# Nanobody designs against a biphenyl dioxygenase ferredoxin

The target is the ferredoxin subunit of biphenyl 2,3-dioxygenase from Pseudomonadota.

Target sequence: MTVADQVIQFLCKTSDVPEGGAKRIELAGRRPLAVFNLEGSFHVTDDTCTHGEASLCDGEIDGDVVECPFHQGAFDIRTGKPAGAPCTIPLRTYAVVVERDDVSIRIDD

Starting nanobody, numbered sequentially along the chain: QVQLQESGGGLVQAGGSLRLSCAASGNTEGIAVVGWYRQAPGKEREFVAGIARSGFIDYADSVKGRFTISRDNAKNTVYLQMNSLKPEDTAVYYCAVKKRVRPGINRLLQYWGQGTQVTVSS

Folding the sequences together gives this model.
Amino acid sequence: MTVADQVIQFLCKTSDVPEGGAKRIELAGRRPLAVFNLEGSFHVTDDTCTHGEASLCDGEIDGDVVECPFHQGAFDIRTGKPAGAPCTIPLRTYAVVVERDDVSIRIDD
Amino acid sequence: QVQLQESGGGLVQAGGSLRLSCAASGNTEGIAVVGWYRQAPGKEREFVAGIARSGFIDYADSVKGRFTISRDNAKNTVYLQMNSLKPEDTAVYYCAVKKRVRPGINRLLQYWGQGTQVTVSS
Repeated sequence: MTVADQVIQFLCKTSDVPEGGAKRIELAGRRPLAVFNLEGSFHVTDDTCTHGEASLCDGEIDGDVVECPFHQGAFDIRTGKPAGAPCTIPLRTYAVVVERDDVSIRIDD
Repeated sequence: QVQLQESGGGLVQAGGSLRLSCAASGNTEGIAVVGWYRQAPGKEREFVAGIARSGFIDYADSVKGRFTISRDNAKNTVYLQMNSLKPEDTAVYYCAVKKRVRPGINRLLQYWGQGTQVTVSS
């Protein structure tokens, strides 16, 4: 048994997400994910805002923070922590693996 | 440059209905959010209803159950159906959009229409 037992899920190419942008990823049977490109560093969270169920990929990114549409609060993209009211429940974040131009996540149970 | 034109305002008796339209023209690519706001005399502009490109819809508590937002993507138009109108709904109603500055970039600029007057008499 080694680290290799973790499942790697491909999401998108690095070129699909420009710096300062986000891309919504739909996976069969799962809630959608958001892939963010912050100064060349890729981060992944759930796409659904924990407060109002809006898509975070429709929101504004300022530095490390994404704002929910309609000003329903904000989250730190790197940590998932709420960064402004009324949000209090963190986003789930995912461990990112970038290999060549593939952006993937490790799926833990 | 996106341009917004509201229509459908007017004078209506309490209990009546109006349907507002917000037609977007010009450079409409990158619109992420469309919202309706209102401003009554002597009050601050307040959010009424909004619809995101993803399809998510939100309403202010004061209008839930009475107002319905919808869109027609083919016409680049968003509608606000206002039922069971009350004198308290009297205001200038503004359409606003938040639009991406460039494709794929989540820096947004907000653009406003000129507004349409809704007056609800008792």

Every structure and outcome here reflects how a prediction model sees the interface, and none is a laboratory measurement.

## CDR2 and target F70

The first design changes G to M at binder position 50, where glycine only grazes target F70. The edit is predicted to be severely damaging, and the starting nanobody remains the working design. The model cannot place the binder reliably, perhaps because methionine needs room that glycine leaves for the target's ring.

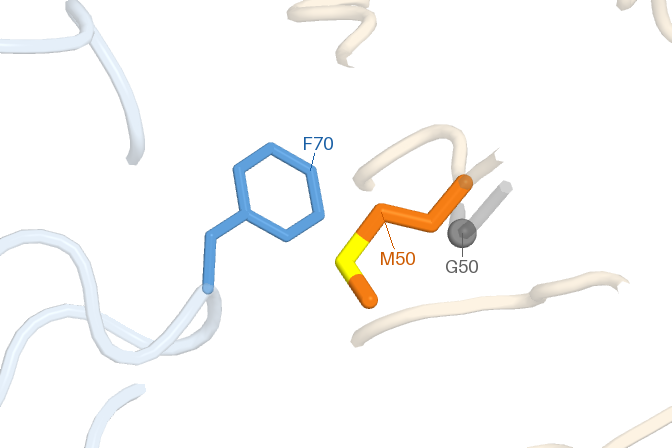
G to M at position 50 near target F70, with the old side chain gray, the new one orange and target residues blue. These views use one predicted model apiece and draw its polar contacts as dashes; the text counts only contacts that most of the models share.

Next comes A to L at position 52, whose alanine rests against target F70. This design is superior by the score and becomes the working design. Leucine keeps F70 and reaches target D58 and P69. Binder Y37 and K98 gain hydrogen bonds to the backbone of target F70 and P69 respectively, and binder F47 meets target H71. The wider contact seems to outweigh the loss of binder S54's backbone bond to target D58 and binder F56's contact with target G52.

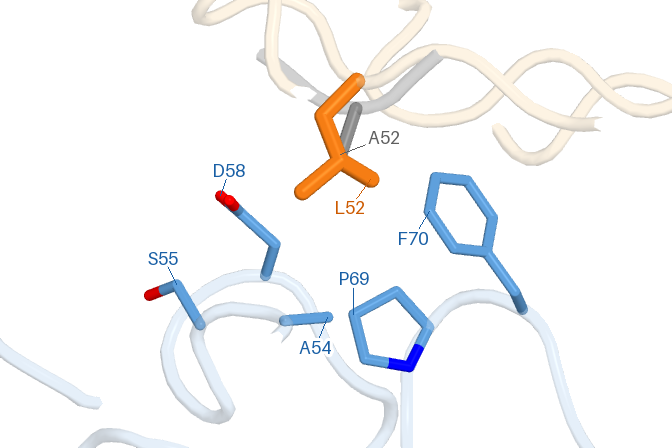
A to L at position 52, with target A54, S55, D58, P69 and F70.

With L52 in place, G to M at position 50 is tried on the glycine that skirts target F70. The result is expected to be a much weaker binder. Again no dependable arrangement emerges, suggesting that the neighboring leucine does nothing to relieve the crowding.

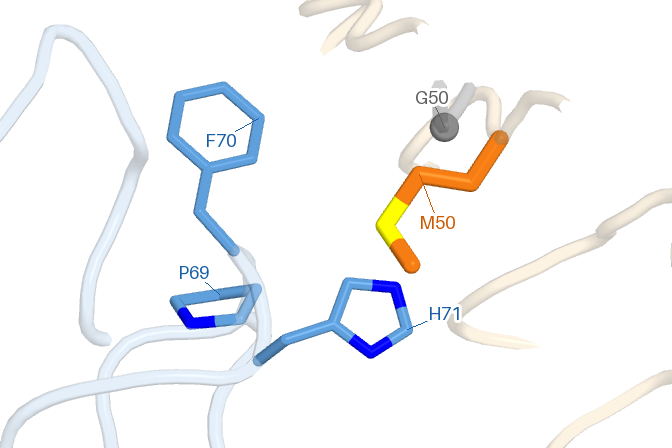
G to M at position 50, with target P69, F70 and H71.

## CDR3 and target E60

L to F at position 108 replaces a leucine lying against target E60. The edit is predicted to boost binding and joins L52 in the working design. Phenylalanine covers target D58, G59 and E60, and its backbone hydrogen-bonds to E60. A flat ring probably suits this stretch because glycine leaves the target's main chain exposed.

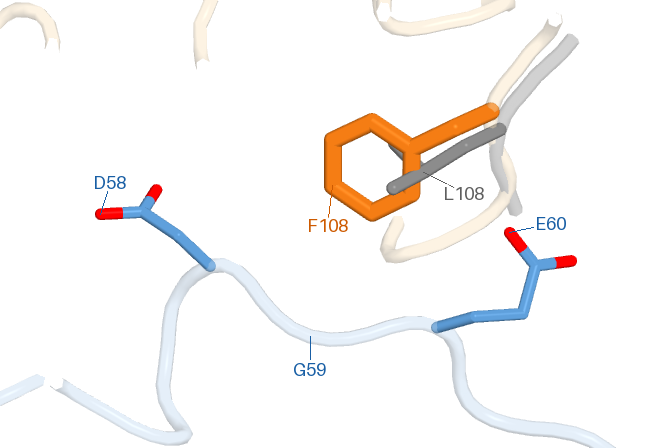
L to F at position 108, with target D58, G59 and E60.

## The F70 site and the CDR3 loop

G to A at position 50 adds just a methyl group where the binder brushes target F70. This design is inferior by the score. Alanine does contact F70, but binder V33 loses target P69, binder L52 loses target D58, and binder Y37 no longer bonds to the F70 backbone. Even a methyl appears to shift how the target sits.

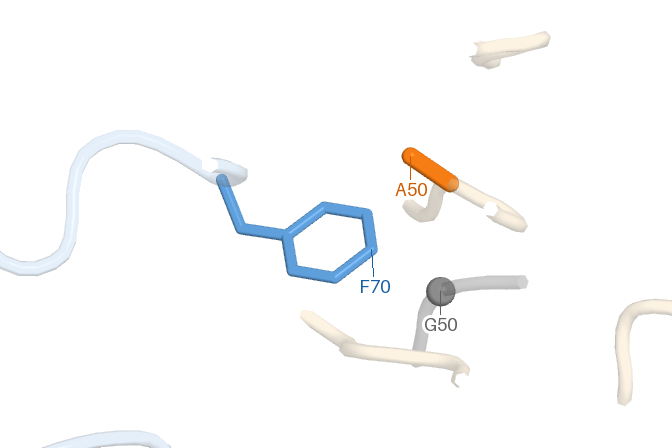
G to A at position 50, with target F70.

N to S at position 106 alters a well-connected residue. The asparagine pairs backbone to backbone with target G20 and I61, lies against G21 and I61, and hydrogen-bonds to the main chain of A22, C57 and G59. The edit is predicted to diminish binding. Serine retains the backbone pairing and the I61 contact but none of the rest, and binder F108 loses its bond to target E60. A short hydroxyl side chain probably cannot replace an amide that donates and accepts hydrogen bonds across this site.

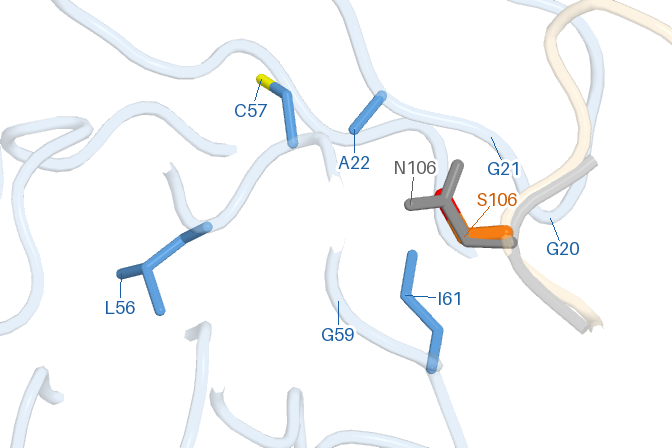
N to S at position 106, with target G20, G21, A22, L56, C57, G59 and I61.

In the working design, binder R100 hydrogen-bonds to the backbone of target C57 and forms a salt bridge with target D58. Changing R to A at position 100 is predicted to be damaging. Alanine makes no lasting contact, and binder V33, Y37 and K98 lose their hold on target P69 and F70. The arginine may help steady that neighboring patch.

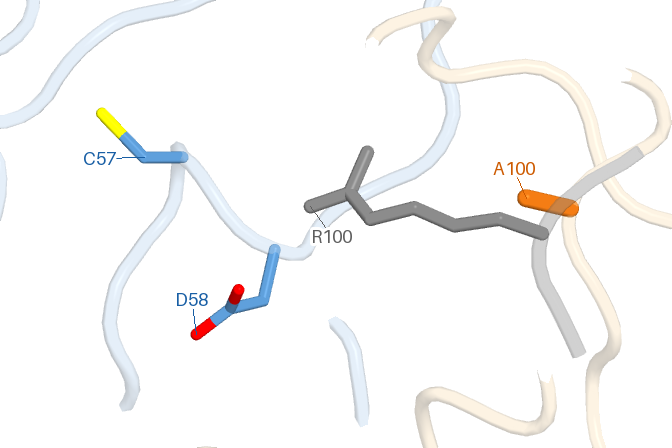
R to A at position 100, with target C57 and D58.

R to Y at position 107 exchanges an arginine that only skims target E60 and I61. The edit is predicted to be tolerated, with essentially no change, and the working design keeps arginine. Tyrosine just brushes E60, so neither side chain seems to contribute much here.

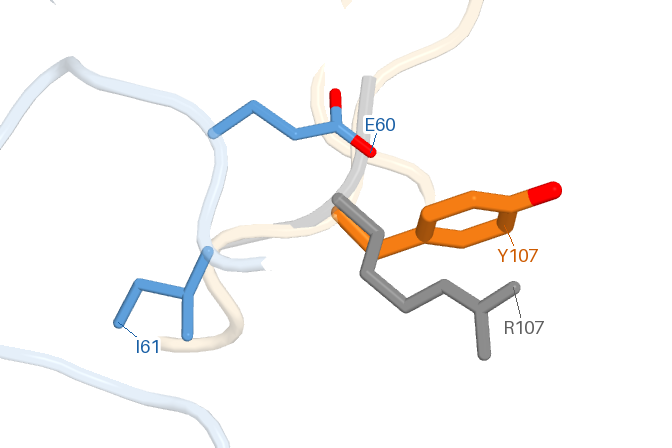
R to Y at position 107, with target E60 and I61.

N to F at position 106 puts a ring where asparagine bonds to the backbone of target G20, A22, C57, G59 and I61. This design is far inferior by the score, and the model settles on no credible complex. Phenylalanine lacks the amide's hydrogen bonding, as serine largely does, and is probably too bulky as well.

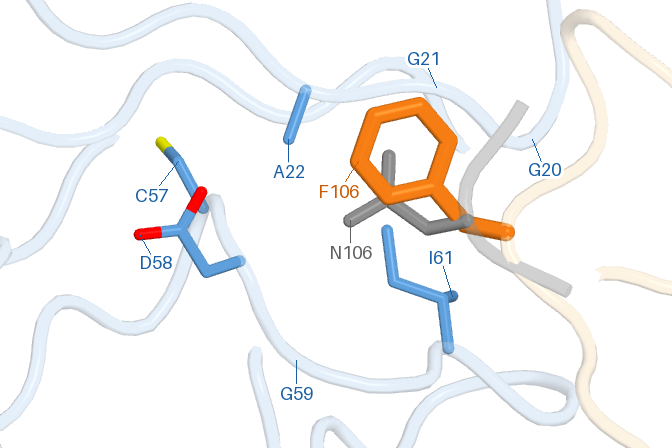
N to F at position 106, with target G20, G21, A22, C57, D58, G59 and I61.

G to Y at position 50 brings an aromatic side chain to the glycine's faint contact with target F70. Binding is predicted to diminish sharply. Tyrosine meets target F70 and Q72, but binder L52 and binder D58 lose F70, and binder K98 loses its bond to target P69. As with alanine and methionine, the added atoms likely occupy space the target needs.

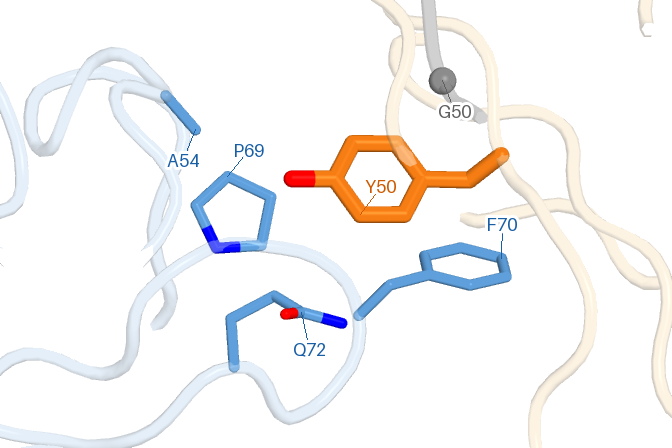
G to Y at position 50, with target A54, P69, F70 and Q72.

## CDR3 along target P18 and C57

I to D at position 105 replaces an isoleucine that leans on target P18. A weaker binder is expected. Aspartate finds no stable partner, binder N106 loses its pairing with target G20, and binder F108 loses its bond to target E60. A carboxylate is a poor match for proline's nonpolar ring, and nearby target E19 may repel it.

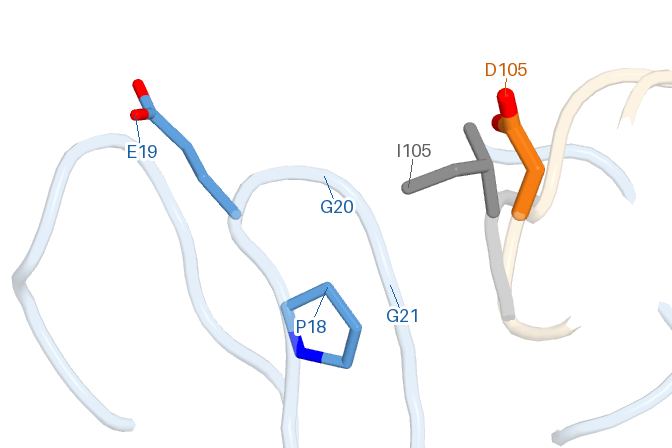
I to D at position 105, with target P18, E19, G20 and G21.

R to T at position 100 puts a small polar residue in place of the arginine bonded to target C57 and D58. The design is inferior by the score. Threonine, probably too short, holds neither partner. Binder I105 moves from target P18 to G20, while binder V33 and Y37 lose their links to target P69 and F70.

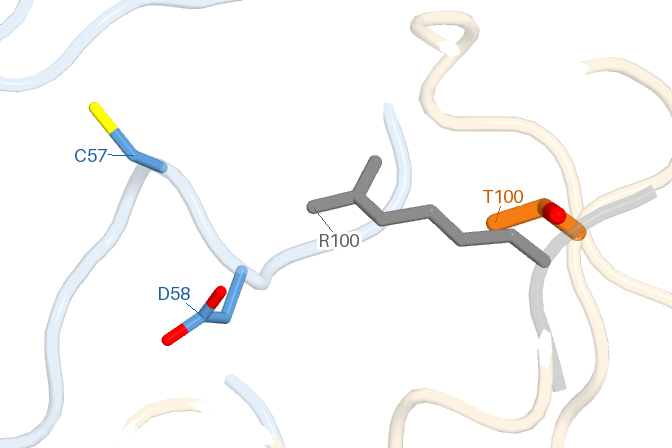
R to T at position 100, with target C57 and D58.

R to L at position 100 offers a hydrocarbon chain at the same contact with target C57 and D58. This edit is predicted to be damaging. Leucine does not engage the target, and binder I105, N106 and F108 lose interactions with target P18, G21 and E60 respectively. Arginine's charged tip seems to matter more than its nonpolar stem.

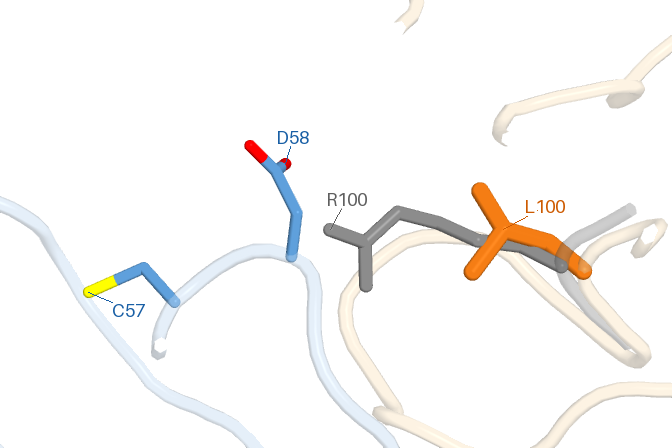
R to L at position 100, with target C57 and D58.

With R to F at position 100, a ring replaces the arginine that links target C57 and D58. The result is expected to be a weaker binder. Phenylalanine has no persistent contact, and binder F108 loses its bond to target E60. Binder R53 picks up a salt bridge to target D58 and binder D58 bonds to target H71, but these apparently do not compensate.

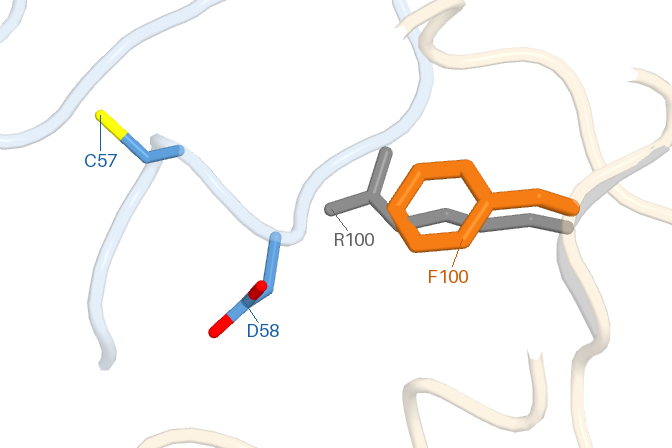
R to F at position 100, with target C57 and D58.

## CDR2 and the CDR3 tip

I to L at position 51 reshapes a side chain that scarcely reaches target F70. The score is about level, and isoleucine stays. Leucine touches F70 just as lightly, consistent with a peripheral role.

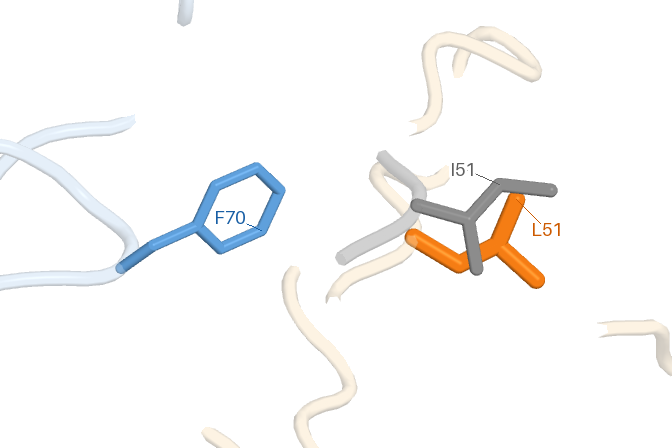
I to L at position 51, with target F70.

G to P at position 104 stiffens the loop where it passes lightly over target P18, G21 and A22. The edit is predicted to diminish binding. Proline contacts P18, but binder I105 loses that contact and binder N106 loses target G21. Proline's restricted backbone may pull both neighbors out of place.

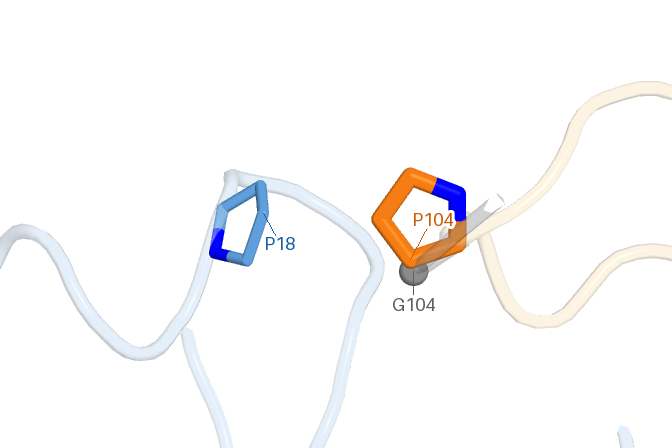
G to P at position 104, with target P18.

L to F at position 52 enlarges the residue lying against target D58, P69 and F70. This design is inferior by the score. Phenylalanine keeps those contacts and adds target A54, yet binder V33 loses target P69 and binder Y37 loses its bond to target F70. The ring may gain its contact at its neighbors' expense.

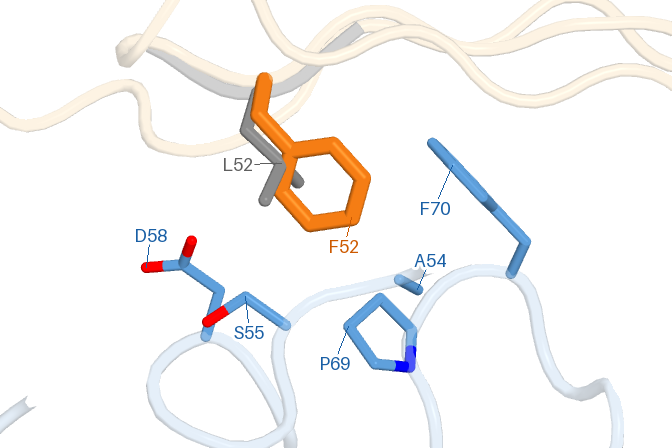
L to F at position 52, with target A54, S55, D58, P69 and F70.

L to G at position 52 removes the side chain that touches target D58, P69 and F70. The edit is predicted to be advantageous and enters the working design. Glycine has no steady contact, but binder V33 now reaches target D58, and binder F56 reaches target S55 and D58 while leaving E53. Binder Y37 loses its bond to target F70. The freed space may let neighbors settle closer, although the contacts do not fully explain why leucine outscores alanine while glycine outscores leucine.

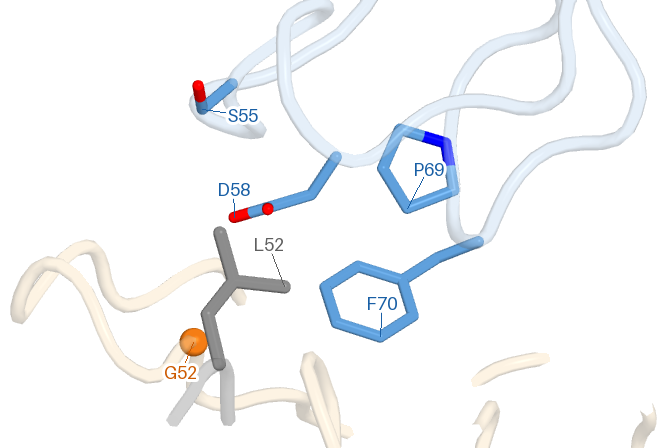
L to G at position 52, with target S55, D58, P69 and F70.

## What the target favors

The best design differs from the start by A to G at position 52 and L to F at position 108. It is far superior to the start by the score, and its interface is predicted with confidence.

Final sequence: QVQLQESGGGLVQAGGSLRLSCAASGNTEGIAVVGWYRQAPGKEREFVAGIGRSGFIDYADSVKGRFTISRDNAKNTVYLQMNSLKPEDTAVYYCAVKKRVRPGINRFLQYWGQGTQVTVSS

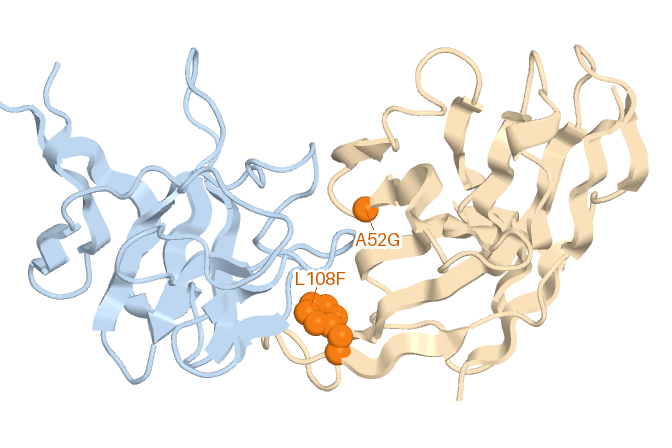
The final complex, with the target pale blue, the binder pale orange and side chains that differ from the start as orange spheres.

Around target F70, the predictions favor open space with a largely nonpolar rim. Binder V33, F47, F56 and D58 surround the ring, and binder K98 bonds to the backbone of target P69, though none of these was varied. Position 50 should stay glycine, since even alanine is predicted to be damaging. Position 52 does best as glycine, with leucine preferred to alanine or phenylalanine, so size alone is no guide.

In CDR3, the predictions favor N106 for the target's exposed backbone, R100 for target C57 and D58, and an aromatic F108 over target D58 to E60. Nonpolar I105 and flexible G104 suit the approach to target P18. Positions 51 and 107 tolerate the single alternatives tried, although R107 forms a salt bridge with target E60 in the final model.

The predictions argue against filling position 50, removing the charge at 100, replacing the amide at 106, or placing proline at 104 or aspartate at 105. A new contact is worth judging by what its neighbors lose.